# Designing a nanobody against a Sphingopyxis blue light sensor protein

Target, a blue light sensor protein from Sphingopyxis: MLISTLYVSRSRIEPTRATAAIADLVEVSIANNLRRDITGALLFTGAHFAQILEGREDVITALMKSIGRDERHDQLTVINQAPLKERIFHDWALAYNGPSLFIARHVARVLASPPGVDKQRTARWLTDTMLELMTV

Starting nanobody, numbered sequentially along its chain: QVQLVETGGGLVQPGGSLKLSCAASGSTFRIAAMGWYRQAPGKQRELVATMLRSGRIDSEDSVKGRFTISRDNAKNTVYLQMNSLKPEDTAVYYCNAMKLERILVAYWGQGTQVTVSS

This is the structural model for those sequences.
Amino acid sequence: MLISTLYVSRSRIEPTRATAAIADLVEVSIANNLRRDITGALLFTGAHFAQILEGREDVITALMKSIGRDERHDQLTVINQAPLKERIFHDWALAYNGPSLFIARHVARVLASPPGVDKQRTARWLTDTMLELMTV
Amino acid sequence: QVQLVETGGGLVQPGGSLKLSCAASGSTFRIAAMGWYRQAPGKQRELVATMLRSGRIDSEDSVKGRFTISRDNAKNTVYLQMNSLKPEDTAVYYCNAMKLERILVAYWGQGTQVTVSS
């Protein structure tokens, strides 16, 4: 079954090492995600990660356990996980790397939202924003 | 590879209005979002308003109802209509564009000064 997962997390990467650390992360992730038929997008704002992942449920579930153990971030919060009828992304890519108050604002709203309707609304805003930025 | 040029800044009295313009030139296809940020002396740059390609708008709460972002796609130009200006709106206003190349890349203009003073 094809699913989509969105999570956000707080970066633990030292700012002075972020360029090299993100380059290494992206290089490994491109190869691994291609092999596992995973598509999606990763955003890195310096302070936070946000990622959409699309793939087989068993593959995504295993990847999310590995992501949860990764010490390069903490406070991992799964925002949405749902069945997906067809993929939205053509591949997996780093969609953004750099300071952006616009992107950071959306991430912060998700993290601050109480569970329920408010969190669902802010999750949809972040998801729609990532999709619009990546499907131009 | 994208150049952004802001115009329309200046000195205005409290309660007054200004309209900022930002024209994008160069390789302007696949611009996913355009918008306005501002930076007051001694403060961090903050979002004012951004418009996505779809027309979706996100703006800072303190300017909602007073500032309106709009776009002319034929001219690759984004506008910020600023009404009911307050001294707290005094800042350098920067145009920003996010363009999808291999990844998203942010481009910035050089900024235009807005001063609200009696």

All structures and effects on binding described here are computer predictions, not laboratory measurements.

## Round 1: Arg102 to Ala

Does mutating the binder's Arg102 to Ala affect binding? It doesn't appear to in the prediction, so the starting design remains the incumbent, the best so far. Neither side chain at this CDR3 position keeps up a contact with the target.

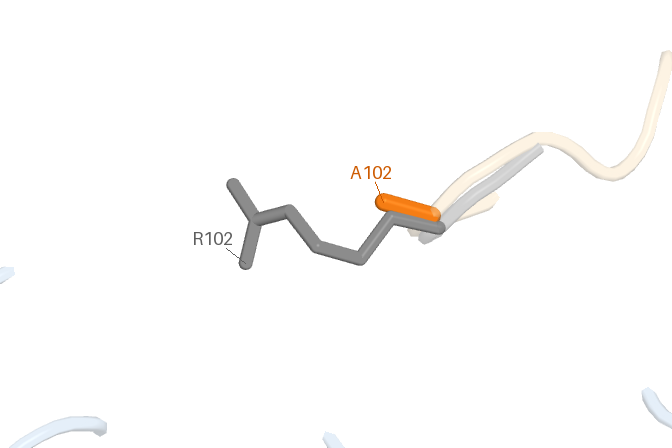
Arg102 to Ala, with the old side chain gray and the new one orange; target residues, blue elsewhere, are too distant to draw. Throughout, dashed lines are the polar contacts of just the one model drawn; the text counts only contacts that most of the models share.

## Round 2: Asp58 to Val, Ile103 to Leu

With Asp58 to Val and Ile103 to Leu, does the binder become less sticky? Yes, it is predicted to, and the incumbent stays.

In CDR2, Asp58 rests against target Phe102 and forms salt bridges with Arg105 and Arg109, while Ile103 in CDR3 only grazes the target. The variant cannot be placed reliably. Losing the negative charge is a plausible cause, but neither mutation is tested alone.

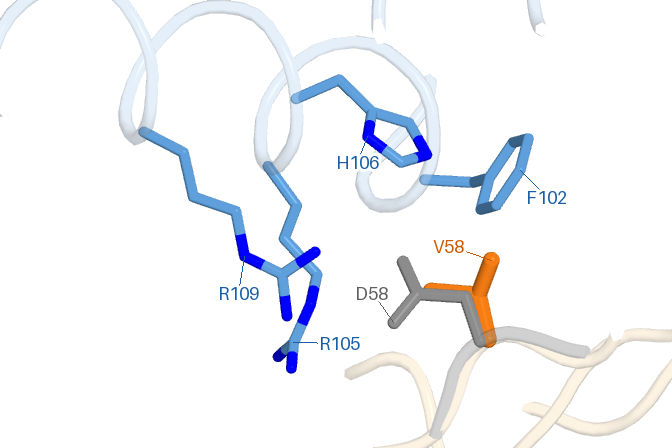
Asp58 to Val, overlaid on the earlier pose, with target Phe102, Arg105, His106 and Arg109.

## Round 3: Thr50 to Gly

Does Thr50 to Gly improve the binder's affinity? Yes, predicted affinity improves, and this variant becomes the incumbent.

Thr50 in CDR2 presses against target Phe102, which glycine hardly reaches. Framework Leu47 gains contact with target Leu101, though binder Asp58 loses its bridge to Arg109. Removing the side chain may let the target helix settle more comfortably.

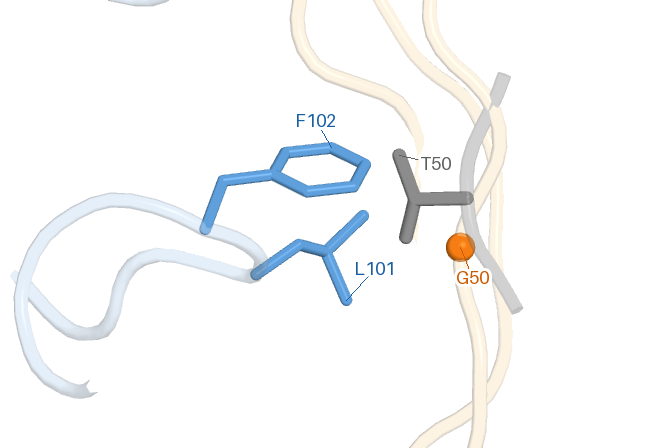
Thr50 to Gly, beside target Leu101 and Phe102.

## Round 4: Ala33 to Val, Leu104 to Phe

Do the binder mutations Ala33 to Val and Leu104 to Phe cost us any binding? No, the predicted gain is large, and both are carried forward.

In CDR1, Val33 nestles against target Phe102 and Ile103, where alanine made only glancing contact. In CDR3, Phe104 keeps target Tyr96, trades Leu133 for Val136, and makes its backbone hydrogen bond with Asn97 instead of Ala95. The pose shifts, and binder Asp58 regains its bridge to Arg109. Larger hydrophobic side chains probably fill this surface better, though this round cannot divide the credit.

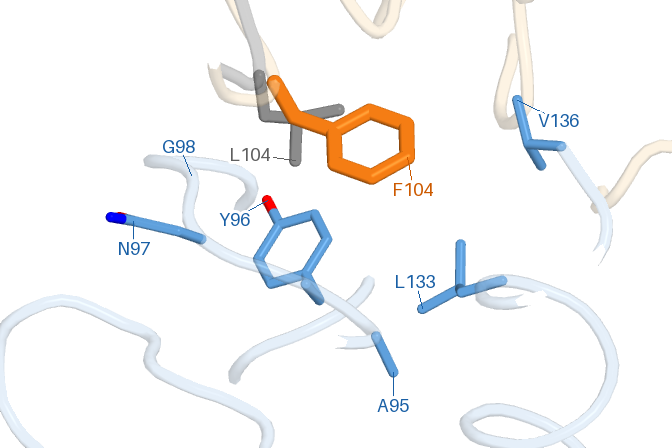
Leu104 to Phe, with the old binder overlaid on the new pose, near target Ala95, Tyr96, Asn97, Leu133 and Val136.

## Round 5: Phe104 to Val

Is complex formation favoured or disfavoured by changing binder Phe104 to Val? It is strongly disfavoured in the model, so Phe104 stays.

Valine keeps target Tyr96 and the backbone bond to Asn97 but no longer reaches Val136, and binder Arg56 loses its salt bridge to Glu132. The ring seems to span a gap that valine cannot.

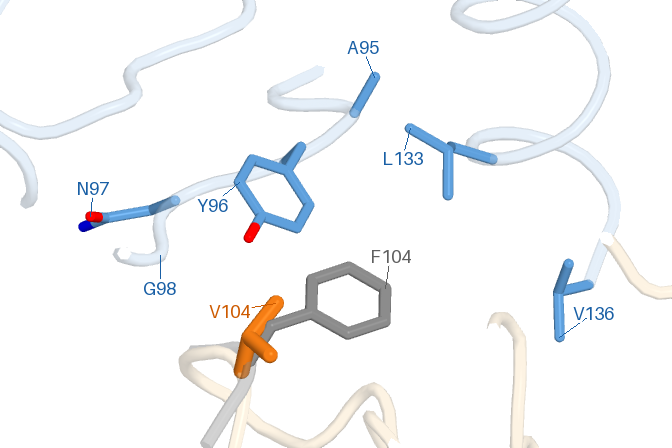
Phe104 to Val, with target Tyr96, Asn97, Gly98 and Val136.

## Round 6: Arg56 to Ser

Does changing binder Arg56 to Ser compromise recognition of the target? Yes, predicted recognition suffers badly, and the incumbent stands.

Arg56 in CDR2 lies along target Trp125 and Asp128, hydrogen-bonds to Thr129 and the Asp128 backbone, and pairs with Glu132. Serine merely brushes target Phe102 and Trp125, apparently lacking the length and charge to sustain this network.

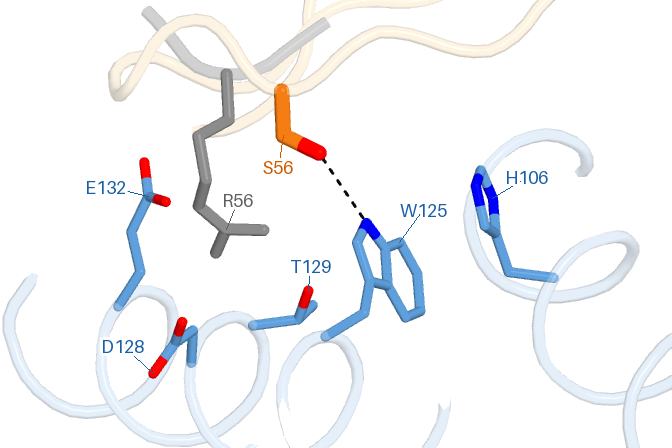
Arg56 to Ser, with target Trp125, Asp128, Thr129 and Glu132.

## Round 7: Phe104 to Gly

Does Phe104 to Gly affect how the nanobody binds? It seems to: predicted binding weakens, and the mutation is dropped.

The backbone bond to target Asn97 survives, but the ring's contacts with Tyr96 and Val136 vanish. Binder Leu100 picks up Tyr96, which may explain why glycine costs less than valine.

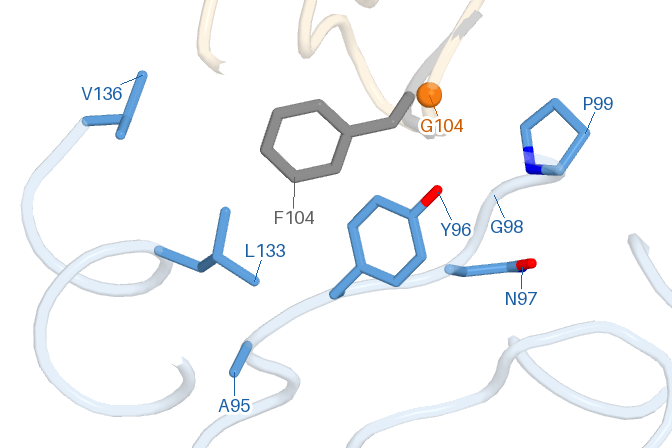
Phe104 to Gly, with target Tyr96, Asn97 and Val136.

## Round 8: Leu52 to Asn

With Leu52 to Asn, does the binder become less sticky? Yes, far less by prediction, so the incumbent remains.

Leu52 in CDR2 sits against target Phe102, Thr129 and Glu132. The variant yields no dependable pose to inspect, but a polar amide probably makes a poor neighbour for the Phe102 ring.

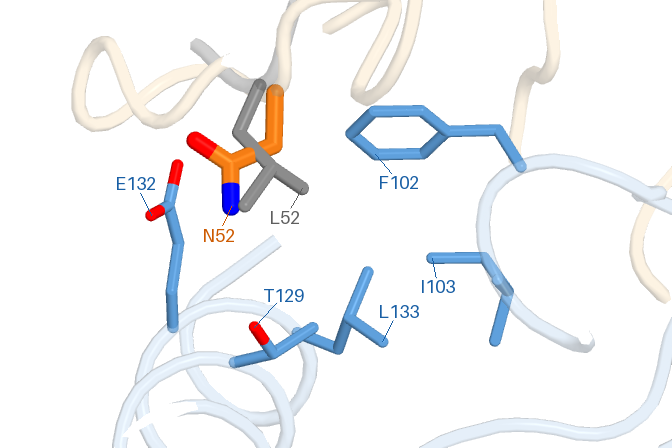
Leu52 to Asn, overlaid on the earlier pose, with target Phe102, Thr129 and Glu132.

## Round 9: Leu52 to Met

Does Leu52 to Met improve the binder's affinity? No, computed affinity is about steady, and leucine is kept.

Methionine meets the same target residues and adds Leu133. Taken with the asparagine result, this suggests that hydrophobic character matters more here than exact shape.

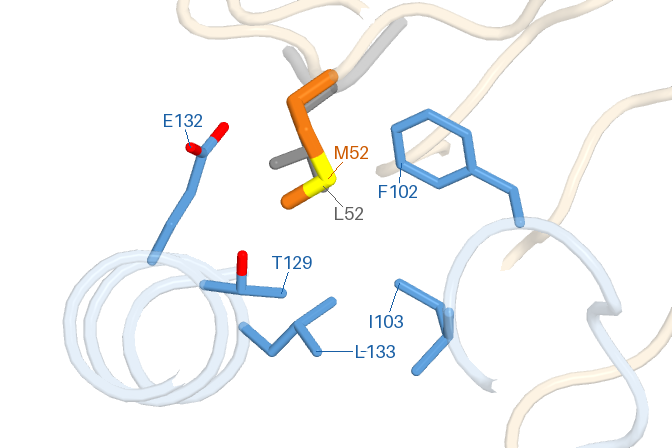
Leu52 to Met, with target Phe102, Thr129, Glu132 and Leu133.

## Round 10: Arg30 to Phe

Does changing binder Arg30 to Phe cost us anything? Yes, some predicted binding is lost, and Arg30 stays.

Both side chains at this CDR1 position lean on target Val136, so the contacts do not explain the drop.

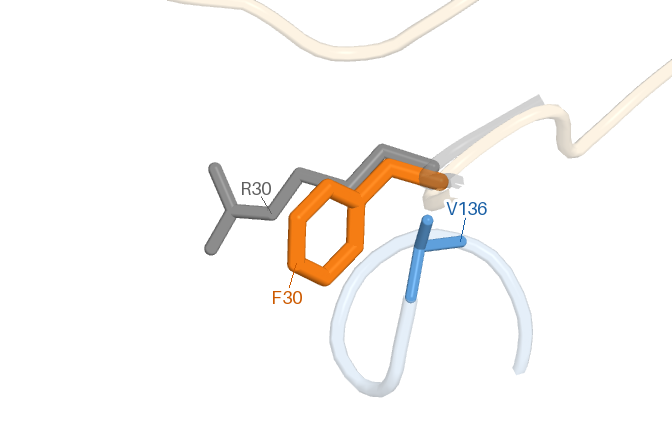
Arg30 to Phe, beside target Val136.

## Round 11: Phe29 to Ser, Asp58 to Asn

Is complex formation favoured or disfavoured by the binder mutations Phe29 to Ser and Asp58 to Asn? It is predicted to be disfavoured, and neither is kept.

Position 29 in CDR1 has no lasting target contact either way. Asn58 still meets target Phe102, but a hydrogen bond to Arg109 replaces the salt bridges, and framework Glu60 loses its bridge to target Arg105. Weaker charge pairing would fit round 2 as well, although Ser29 could also disturb its own loop.

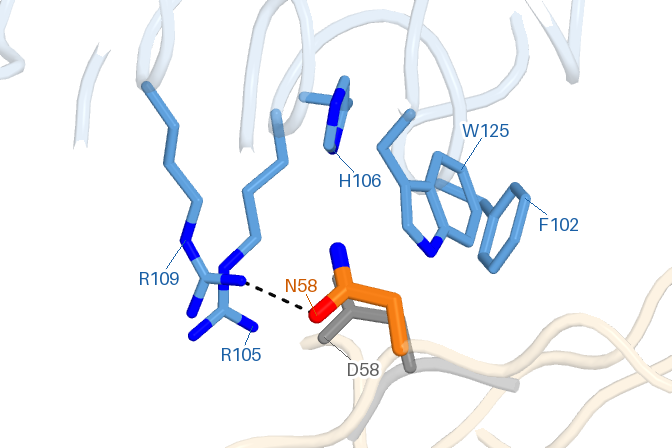
Asp58 to Asn, with target Phe102, Arg105 and Arg109.

## Round 12: Ala106 to Asp

Does changing binder Ala106 to Asp compromise recognition? No, modelled recognition improves, making this the incumbent.

Alanine at this CDR3 position skims target Pro99, and aspartate skims Ser100 too. Binder Met98 leaves Pro99 for target Tyr96 and Ile103, while binder Val33 lets go of that isoleucine and framework Leu47 meets target Arg105. The benefit may therefore come indirectly, through repacking.

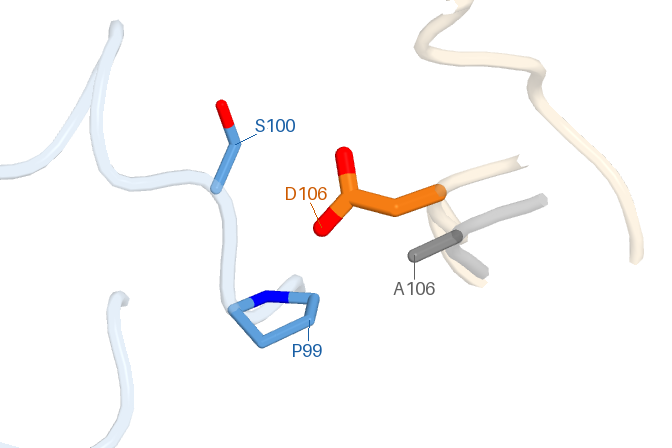
Ala106 to Asp, beside target Pro99 and Ser100.

## Round 13: Ser59 to Thr

Does Ser59 to Thr affect how the nanobody binds? It doesn't appear to in the model, and serine stays.

Either CDR2 residue has only marginal contact with target Arg105. A new hydrogen bond from binder Asp106 to target Ser100 brings no evident advantage.

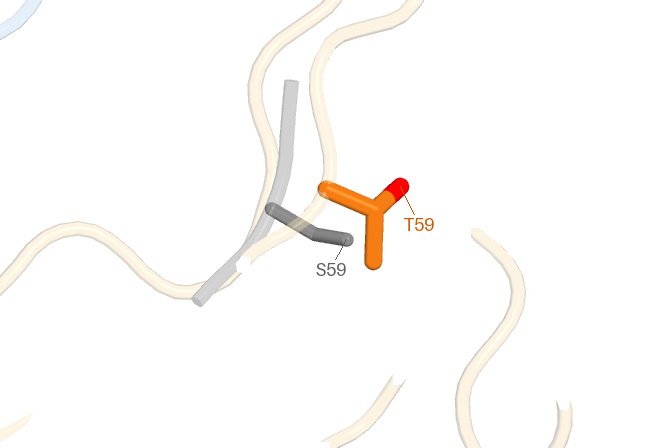
Ser59 to Thr, with no target residue near enough to draw.

## Round 14: Arg56 to Lys, Asp106 to Pro

With Arg56 to Lys and Asp106 to Pro, does the binder become less sticky? Yes, it is expected to be much less sticky, and the incumbent holds.

Lys56 retains target Trp125 but loses the bonds to Asp128, Thr129 and Glu132. Pro106 settles against target Pro99, and binder Met98 gives up target Tyr96 and Ile103. Lysine's amine may be unable to replace arginine's broad guanidinium group, but proline could share the blame.

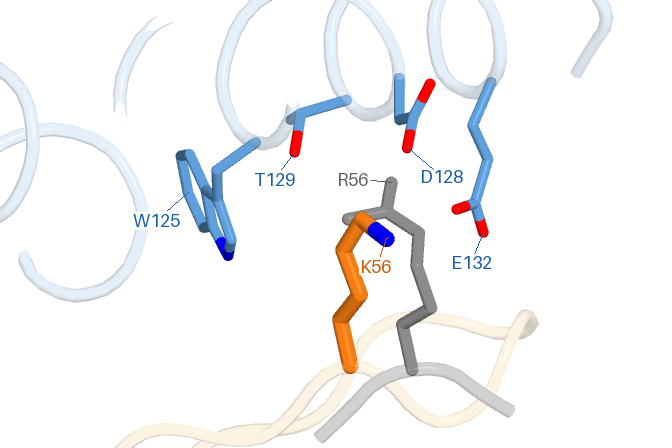
Arg56 to Lys, with target Trp125, Asp128, Thr129 and Glu132.

## Round 15: Phe104 to Leu

Does Phe104 to Leu improve the binder's affinity? No, predicted affinity drops sharply, and Phe104 is retained.

Leucine keeps target Tyr96 and Leu133 but exchanges Val136 for Met134, and the backbone bond returns from Asn97 to Ala95. Because binder Val33 remains, this reversal isolates the value of Phe104, whose ring may hold CDR3 in a more favourable register.

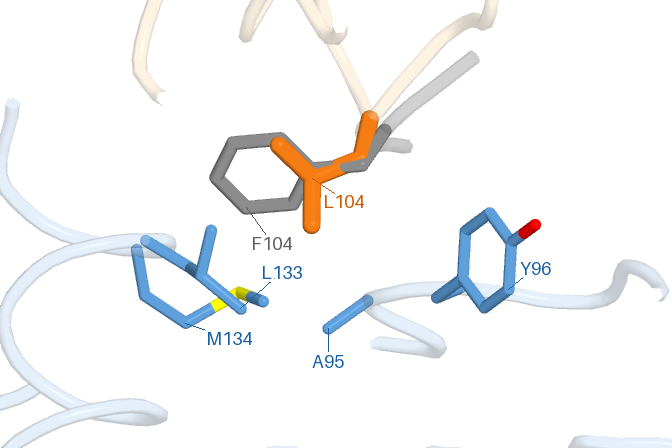
Phe104 to Leu, with the old binder overlaid on the new pose, near target Ala95, Tyr96, Leu133 and Met134.

## What this target wants from a binder

The best design carries Ala33 to Val, Thr50 to Gly, Leu104 to Phe and Ala106 to Asp. It is predicted to bind far better than the start, with a confidently modelled interface.

Final nanobody: QVQLVETGGGLVQPGGSLKLSCAASGSTFRIAVMGWYRQAPGKQRELVAGMLRSGRIDSEDSVKGRFTISRDNAKNTVYLQMNSLKPEDTAVYYCNAMKLERIFVDYWGQGTQVTVSS

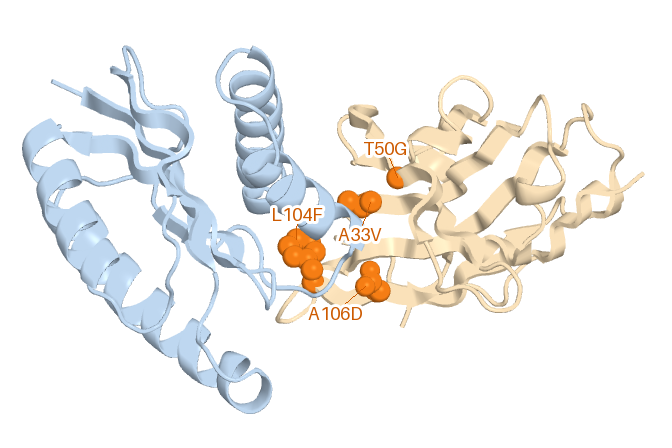
The final complex, with the target pale blue, the binder pale orange and the mutated side chains as orange spheres.

Around target Phe102, the predictions favour a hydrophobic binder surface with room to spare: Leu or Met at 52 and Gly at 50, alongside Leu47 and Val33, neither tested alone. They favour Phe at binder 104, spanning target Tyr96, Leu133 and Val136, and Asp over Ala at binder 106.

They also favour matched charges, with binder Arg56 reaching target Glu132, Asp58 facing target Arg105 and Arg109, and Glu60 pairing with Arg105. The binder changes they discourage are a polar amide at 52, a smaller non-aromatic residue at 104, Phe at 30, replacing Arg56 and, on the evidence of paired mutations only, neutralising Asp58.